Engineer: The target is an HPF/RaiA family ribosome-associated protein from a Planctomycetaceae bacterium.

Target sequence: MKINVHIDSSISSSASDLIHRRCSFAFSRFESSIDEVFVTLTDENGPRGGESIRCVVRIQISKRPDIIIHEQCDTFERAVGIAIERAAHQVARKINRRGFANATLRRGFIPTGIEAVPA

Starting antibody Fv, numbered sequentially along each chain (H: heavy, L: light): VH: EVQLVESGGGVVQPGGSLRLSCVASGFTDIIYRMNWVRQAPGKGLEWVAFVFVIFDEKYYAESVRGRFTISRDDSKNTVFLQMDSLRPEDTAIYYCAKDKFVETDDTSTLFIYHWGQGTLVTVSS VL: QSALTQPASVSGSPGQSITISCTGTTSDLGDYSVVSWYQQHPGKAPKAIIFDDSKRPSGISNRFSGSKFGNTASLTISGLQAEDEADYYCAADIAGKPILFGGGTKVTVL

A model of the two together, with the target as the first chain:
Amino acid sequence: MKINVHIDSSISSSASDLIHRRCSFAFSRFESSIDEVFVTLTDENGPRGGESIRCVVRIQISKRPDIIIHEQCDTFERAVGIAIERAAHQVARKINRRGFANATLRRGFIPTGIEAVPA
Amino acid sequence: EVQLVESGGGVVQPGGSLRLSCVASGFTDIIYRMNWVRQAPGKGLEWVAFVFVIFDEKYYAESVRGRFTISRDDSKNTVFLQMDSLRPEDTAIYYCAKDKFVETDDTSTLFIYHWGQGTLVTVSS
Amino acid sequence: QSALTQPASVSGSPGQSITISCTGTTSDLGDYSVVSWYQQHPGKAPKAIIFDDSKRPSGISNRFSGSKFGNTASLTISGLQAEDEADYYCAADIAGKPILFGGGTKVTVL
Repeated sequence: MKINVHIDSSISSSASDLIHRRCSFAFSRFESSIDEVFVTLTDENGPRGGESIRCVVRIQISKRPDIIIHEQCDTFERAVGIAIERAAHQVARKINRRGFANATLRRGFIPTGIEAVPA
Repeated sequence: EVQLVESGGGVVQPGGSLRLSCVASGFTDIIYRMNWVRQAPGKGLEWVAFVFVIFDEKYYAESVRGRFTISRDDSKNTVFLQMDSLRPEDTAIYYCAKDKFVETDDTSTLFIYHWGQGTLVTVSS
Repeated sequence: QSALTQPASVSGSPGQSITISCTGTTSDLGDYSVVSWYQQHPGKAPKAIIFDDSKRPSGISNRFSGSKFGNTASLTISGLQAEDEADYYCAADIAGKPILFGGGTKVTVL
């Protein structure tokens, strides 16, 4: 699974480590289905505050349309955490939606460590 | 009130070059592709290229790969199509087109929604 | 570049329903591709009428409906009206591949 990260120069470079840890934790169980994950952090208003930090997550799933999640928060930690959690949720739904086969439908939503990854 | 204004079309000989511009305004979207779509006289639509703006990711139709280059200038909100080694079959109206992004809990999708009025490129000897 | 296959023309009388097909290979137009439909009146830019296989953008009449089964997408126009006379294009968007347009269908209202 390839992880591509772009971070605005105004945002701490430590965000890259956070993104890689969160992606690995959230997507490792889907690794056979995911070709690449793209994460972009942008700062619309600079360091003054408000919900100025935007995180865009794009998931390329084999032979399927991309999943794109967008969140905006006051910190990059919150934006990354929420966006990756939502992306993992949509990945799970897309994989299960493909088949009405009983095996995939039996899983349900698994409240996994996806949401509890240390920030 | 999205506006897309193409320019740079004209008449050129085979083997020549042209650079198309698309000035975009009237939106605050962050997730979109900027597309070039062409239409030869009396013919259908043909997708040419897009750039996925947030990721700076570029894709080309096989018919133009290696001859055309899409690029952008963020400071001017402008997308370019550099067309080299032009052929008579490249003669068309070239549209600049912008995606609309739709995101819900169940779907995240892009589709071409906003269109310019086009600029004519004629490749004739 | 291969185009998706559409009939060259379809006609109907006012009030009738018509269906336009859009057929491709499994790699171009399979279960995982996303299809949109565009309407183009003469001398005008195209206008999106269906996206994500079956959804309508805001302002598009519910007379337009889209579906996809296997390698075939369909656009249905119910209650055909004179202003529906236009060219119609399908387009397929598949992750990691170029966007493909169909050859277009001229709709004539008799």

Analyst: All structures and effects here are computed, not measured by experiment.

Engineer: Suppose the first candidate carries I to D at position H:54, E to Q at H:103, T to K at H:107 and Y to R at H:113. What happens to binding?

Analyst: It is predicted to weaken sharply, and no reliable complex emerges. In the parent, here the starting design, H:I54 rests against target T40 and H:E103 forms a salt bridge with target R86. H:T107 only grazes target Q90, and H:Y113 makes no lasting contact. Losing the packing or the charge pair could matter, but the substitutions cannot be judged separately.

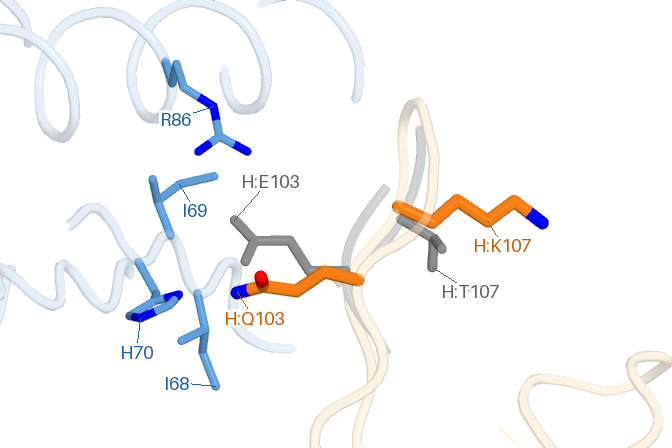
E to Q at H:103 and T to K at H:107, overlaid on the parent's pose near target I69, H70 and R86, with old side chains gray, new ones orange and target residues blue. Here and below, any dashes link polar atoms that lie close in one sampled model; the description keeps to bonds found in a majority of the models.

Engineer: Does the variant with D to Y at position H:105 lose affinity?

Analyst: No, it gains a great deal of predicted affinity and becomes the parent. This CDR-H3 aspartate hardly reaches target Q90. Tyrosine lies against R86 and H89 on the target helix, while its backbone hydrogen-bonds to Q90. The pose shifts: H:T104 and H:D106 gain hydrogen bonds to target R86 and H89, respectively, though H:D106 loses its salt bridge with target R93 and H:S108 its packing against target I68. The broad ring plausibly covers helix surface that aspartate cannot.

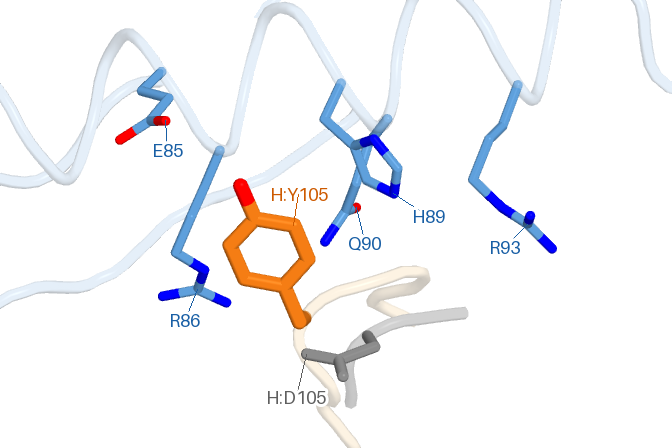
D to Y at H:105, with target R86, H89, Q90 and R93.

Engineer: Would I to V at position H:30, F to W at H:52, F to M at H:55 and T to V at H:104 help or hurt?

Analyst: Hurt badly, by prediction, leaving no dependable pose. On the target's strands, H:I30 touches R54 and H70, H:F52 touches I68, and H:F55 covers V56 and R58. H:T104 bonds to the helix through its backbone. Reshaping so many packing residues may spoil the fit, though none can be singled out.

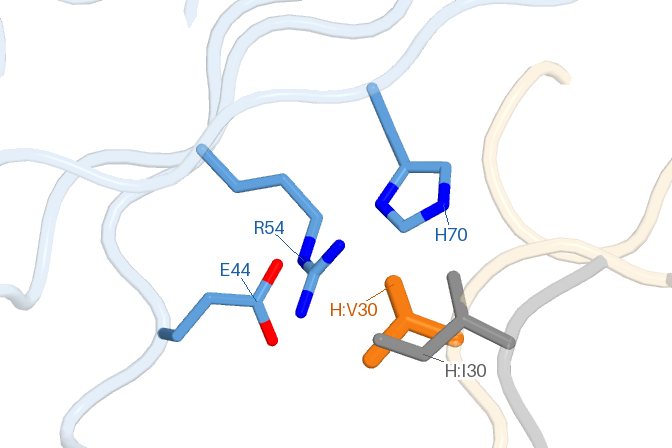
I to V at H:30, with target E44, R54 and H70.

Engineer: Suppose E to K at position H:103 is introduced alone. What happens?

Analyst: Binding is expected to weaken severely, with no trustworthy pose. The glutamate pairs with target R86, so lysine likely replaces an attraction with repulsion between positive charges.

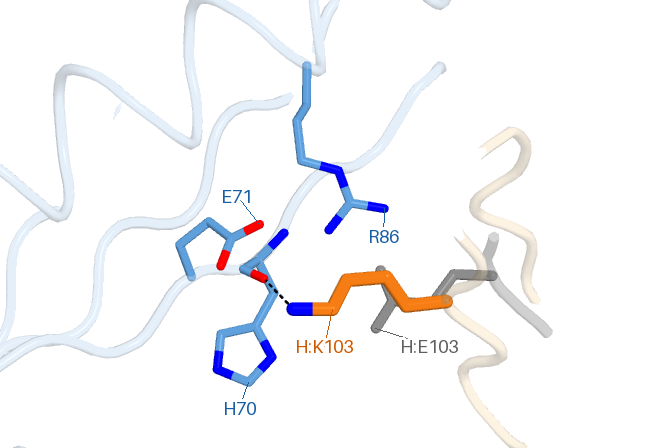
E to K at H:103, with target H70, E71 and R86.

Engineer: Does the candidate with E to M at position H:103 and T to Y at H:107 lose affinity?

Analyst: No, it gains predicted affinity and is the new parent. Methionine gives up the salt bridge with target R86 but settles against target I69 and H70, a surface that may suit a flexible, nonpolar side chain. H:Y107 makes a backbone hydrogen bond to target Q90, which threonine only brushed. H:F101 also reaches target H70, while H:I31 leaves target V56. This candidate alone cannot divide the credit.

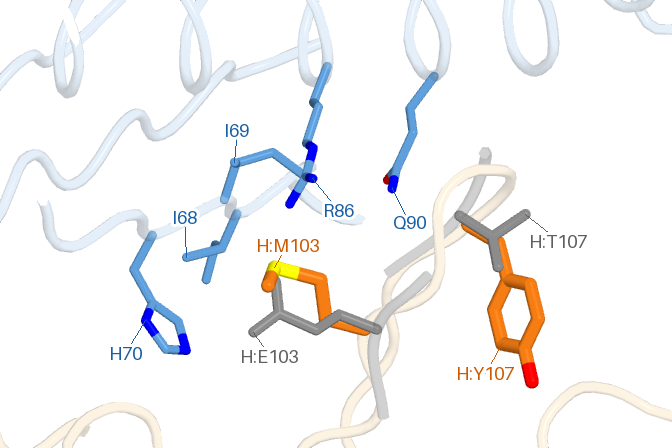
E to M at H:103 and T to Y at H:107, with target I69, H70, R86 and Q90.

Engineer: Would P to R at position L:98 help or hurt?

Analyst: It is expected to hurt greatly, and no convincing complex emerges. This CDR-L3 proline has no stable contact with the target, so contacts do not explain the result. Its rigid ring may help shape the loop.

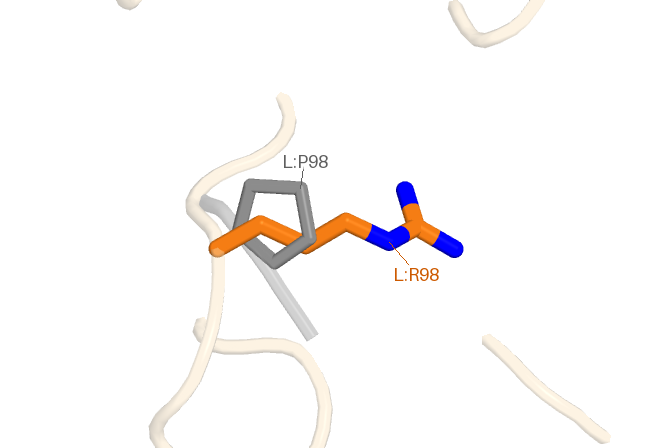
P to R at L:98, overlaid on the parent's pose, with no target residue near enough to draw.

Engineer: Suppose we combine F to R at position H:101, D to L at H:106, S to H at H:108 and V to I at L:34. What follows?

Analyst: Predicted binding is much weaker, without a credible pose. In the parent, H:F101 lies against target I68 and H70, H:D106 engages target H89 and R93, and L:V34 touches target P65. H:S108 links the target's strand and helix, hydrogen-bonding to the I68 backbone and to Q90. Histidine could crowd that junction, and leucine has no side-chain hydrogen bonds to offer, but the cause is unresolved.

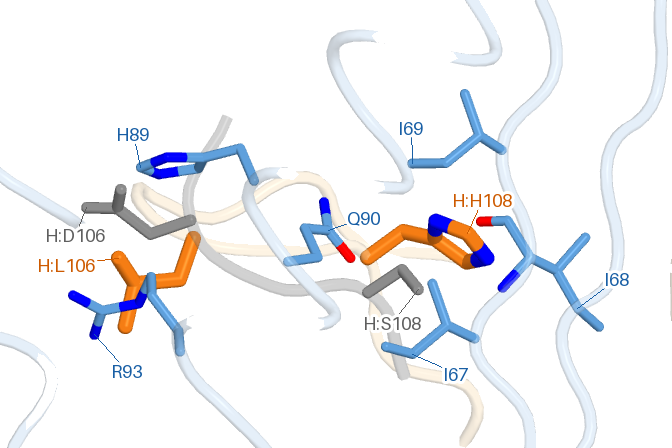
S to H at H:108 and D to L at H:106, overlaid on the parent's pose near target I68, H89, Q90 and R93.

Engineer: Is affinity lost with E to R at position H:57, D to L at H:106, S to K at H:108 and Y to F at L:32?

Analyst: Yes, the predicted loss is large, and the placement is unreliable. H:E57 forms a salt bridge with target R58, which arginine would likely repel. The polar side chains at H:106 and H:108 are replaced again, and L:Y32, which rests on target K63 and R64, loses its hydroxyl. Any of these might contribute.

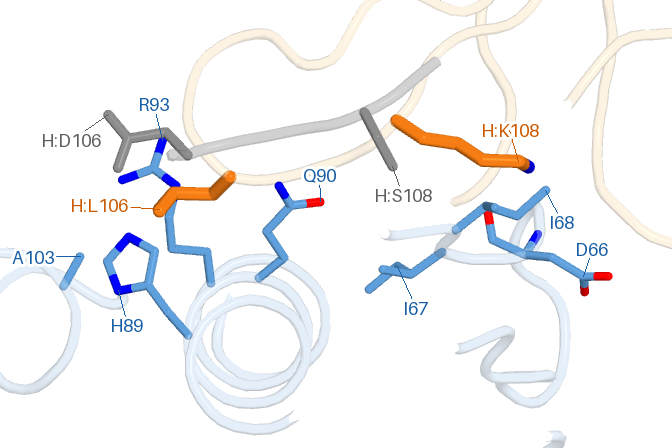
S to K at H:108 and D to L at H:106, overlaid on the parent's pose near target I68, H89, Q90 and R93.

Engineer: Would F to Y at position H:55 with G to S at L:96 help or hurt?

Analyst: Neither, really, according to the prediction, so the parent stays. Tyrosine keeps phenylalanine's contact with target R58 but loses V56. Nearby, H:I54 picks up target V56 and H:F52 picks up R58, which may compensate, while L:V34 leaves target P65. Neither residue at L:96 holds a steady contact.

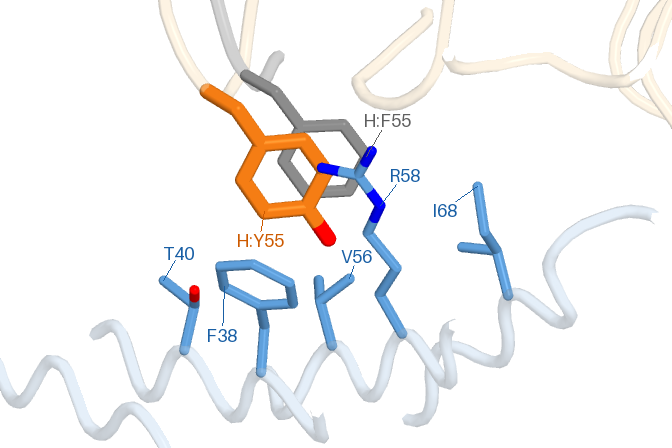
F to Y at H:55, with target F38, V56 and R58.

Engineer: Suppose F to Y at position H:55 comes with I to E at L:94. What happens then?

Analyst: Modelled binding weakens. H:Y55 behaves as before. L:I94 skims target P65, whereas glutamate skims target K63 without forming a salt bridge. L:A95 loses target R64, although L:D31 gains target R98. Since the tyrosine appears tolerated in the previous candidate, the glutamate is the likelier cause, perhaps by unsettling CDR-L3.

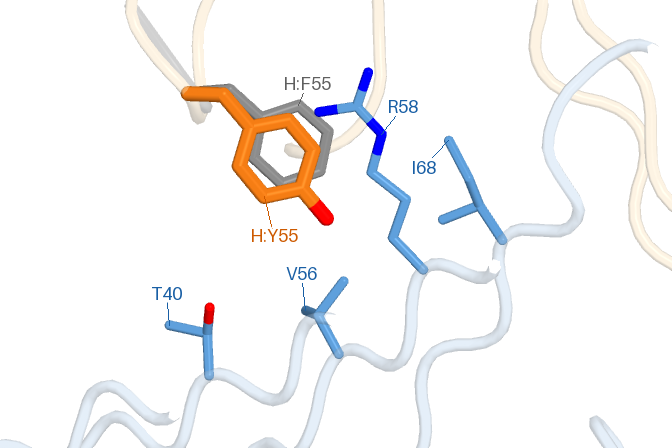
F to Y at H:55, with target T40, V56, R58 and I68.

Engineer: Does affinity drop with F to Y at position H:52, F to P at H:55, Y to F at H:107 and S to D at H:108?

Analyst: Yes, steeply in the prediction, with no well-defined pose. Proline removes the ring covering target V56 and R58 and may distort CDR-H2, while aspartate puts a charge into serine's hydrogen-bond network. The changes at H:52, beside target I68, and H:107, bonded to target Q90, are milder chemically, but their effects are not separable.

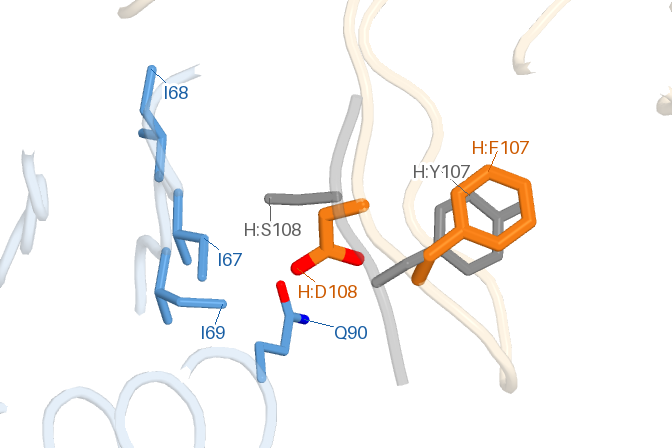
S to D at H:108 and Y to F at H:107, overlaid on the parent's pose near target I68 and Q90.

Engineer: Would I to M at position H:54, F to Y at H:55, L to F at H:110 and D to N at L:28 help or hurt?

Analyst: Help, the prediction says, and this candidate becomes the parent. H:I54 only grazes target V56, but the longer methionine spans T40 and V56. Likewise, H:F110 sits against target I68, which leucine scarcely reaches. H:Y55 keeps target R58, now shared with H:F52, and L:28 stays out of steady contact. Salt bridges appear from H:D106 to target R93 and from L:D31 to target R98. Fuller nonpolar packing is a plausible explanation, though the gain belongs to the set.

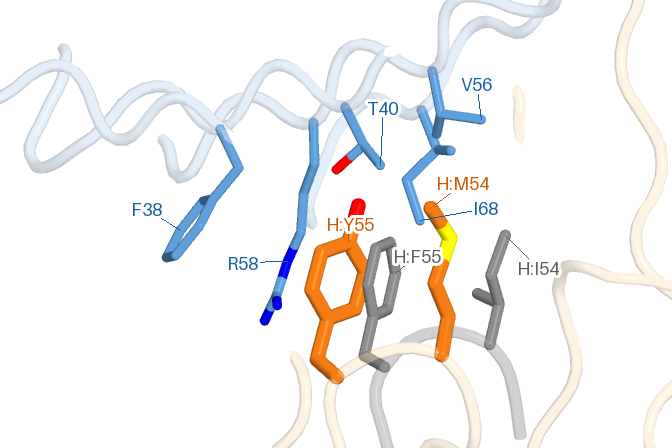
F to Y at H:55 and I to M at H:54, with target T40, V56 and R58.

Engineer: Suppose G to S at position L:96 is introduced by itself. What changes?

Analyst: Predicted binding changes little, and the parent is kept. Neither glycine nor serine engages the target steadily. The salt bridge between L:D31 and target R98 disappears, suggesting that it contributes little.

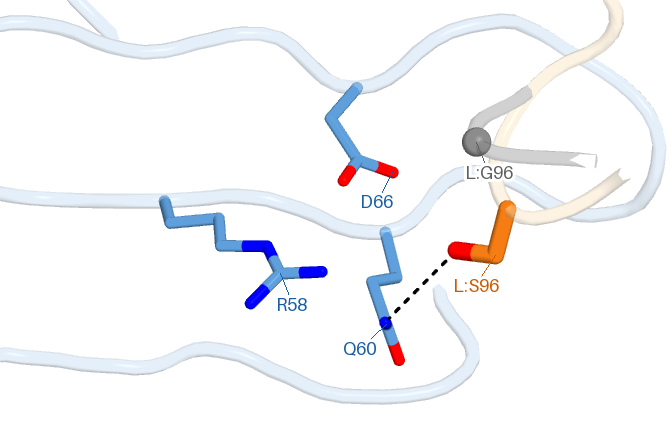
G to S at L:96, with target R58, Q60 and D66.

Engineer: Does P to R at position L:98 cost affinity in this parent?

Analyst: Yes, a large loss is predicted again, with no reliable pose. Proline still makes no lasting target contact, so the repeat points to an indirect role, possibly in loop shape or chain pairing.

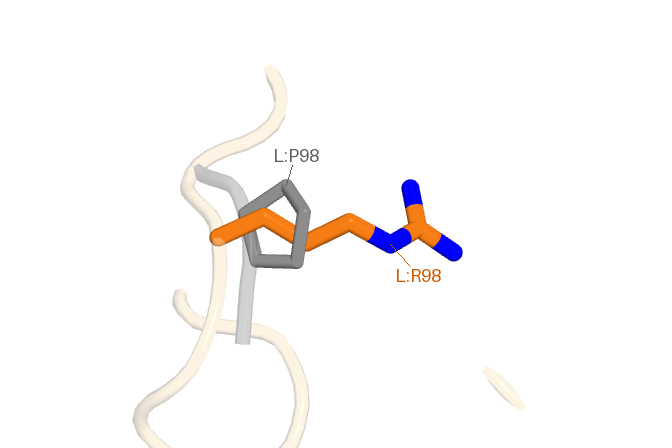
P to R at L:98, overlaid on the parent's pose, with no target residue within drawing range.

Engineer: Would M to E at position H:103 help or hurt?

Analyst: Hurt, in the model. Glutamate keeps the contact with target I69, exchanges packing against H70 for hydrogen bonds, and restores the R86 salt bridge. Those bonds may not repay the cost of stripping water from a charge. This isolates methionine as the better residue here, despite making fewer polar contacts.

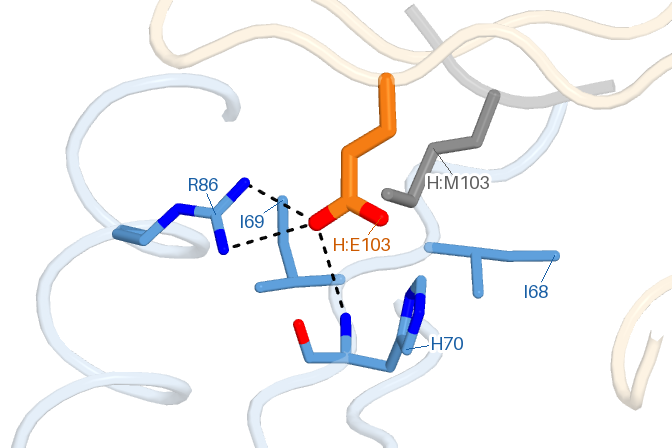
M to E at H:103, with target I69, H70 and R86.

Engineer: Suppose a candidate has F to I at position H:52, Y to A at H:55, F to Y at H:101 and Y to W at H:105. How does it fare?

Analyst: It is predicted to bind far more weakly, and its pose is uncertain. The rings at H:52 and H:55 that lie against target R58 both vanish. H:101 gains a hydroxyl beside target I68 and H70, and H:105 grows bulkier against target R86 and H89. Lost packing or crowding could be responsible.

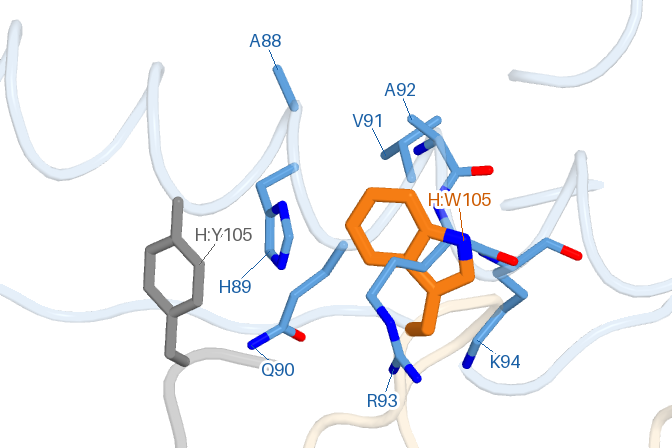
Y to W at H:105, overlaid on the parent's pose near target H89, Q90 and R93.

Engineer: Does the variant with only S to D at position H:108 lose affinity?

Analyst: Yes, a great deal by prediction. Aspartate keeps the hydrogen bond to the target I68 backbone and presses against I67 and I68, but serine's bonds to Q90 are gone. H:T104 also loses target Q90, and H:D106 loses its bond to target H89 and its packing against R93. A larger, charged residue here seems to loosen CDR-H3 from the helix.

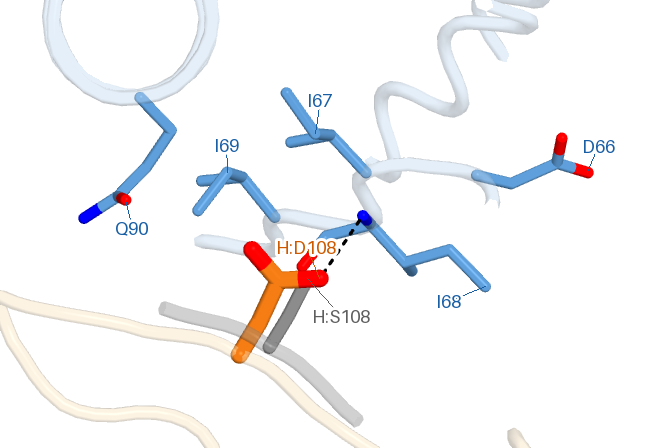
S to D at H:108, with target I67, I68, I69 and Q90.

Engineer: Which design comes out best overall?

Analyst: The current parent, predicted to bind far better than the start, with a confidently modelled interface. It carries H:M54, H:Y55, H:M103, H:Y105, H:Y107, H:F110 and L:N28.

Final sequence: VH: EVQLVESGGGVVQPGGSLRLSCVASGFTDIIYRMNWVRQAPGKGLEWVAFVFVMYDEKYYAESVRGRFTISRDDSKNTVFLQMDSLRPEDTAIYYCAKDKFVMTYDYSTFFIYHWGQGTLVTVSS VL: QSALTQPASVSGSPGQSITISCTGTTSNLGDYSVVSWYQQHPGKAPKAIIFDDSKRPSGISNRFSGSKFGNTASLTISGLQAEDEADYYCAADIAGKPILFGGGTKVTVL

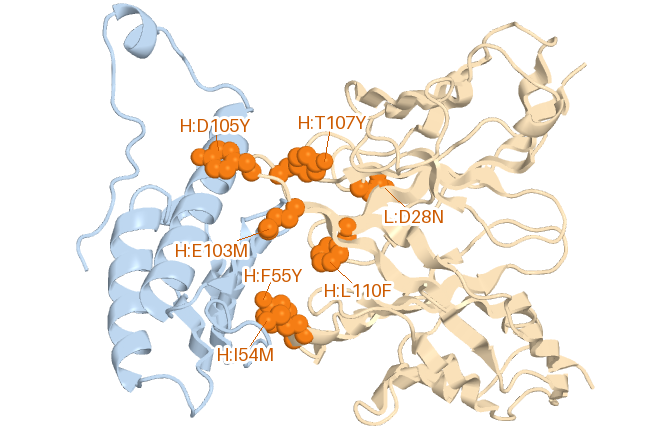
The whole final complex, with the target pale blue, the binder pale orange and side chains that differ from the start as orange spheres.

Engineer: What does this target want from a binder?

Analyst: Along the target helix, the predictions favor tyrosine at H:105 against R86 and H89, with CDR-H3 backbone bonds to Q90. They favor small, neutral serine at H:108 between target I68 and Q90, and methionine over either charge at H:103 beside target I69 and H70.

On the target strands, they favor nonpolar coverage: H:F101 and H:F110 at I68, H:M54 at T40 and V56, and rings at H:52 and H:55 along R58. H:E57 and H:D106 supply acidic partners for target R58 and R93. These preferences are less certain because those positions change only in groups.

The predictions argue against lysine at H:103, aspartate at H:108, arginine in place of L:P98 and, more tentatively, glutamate at L:94.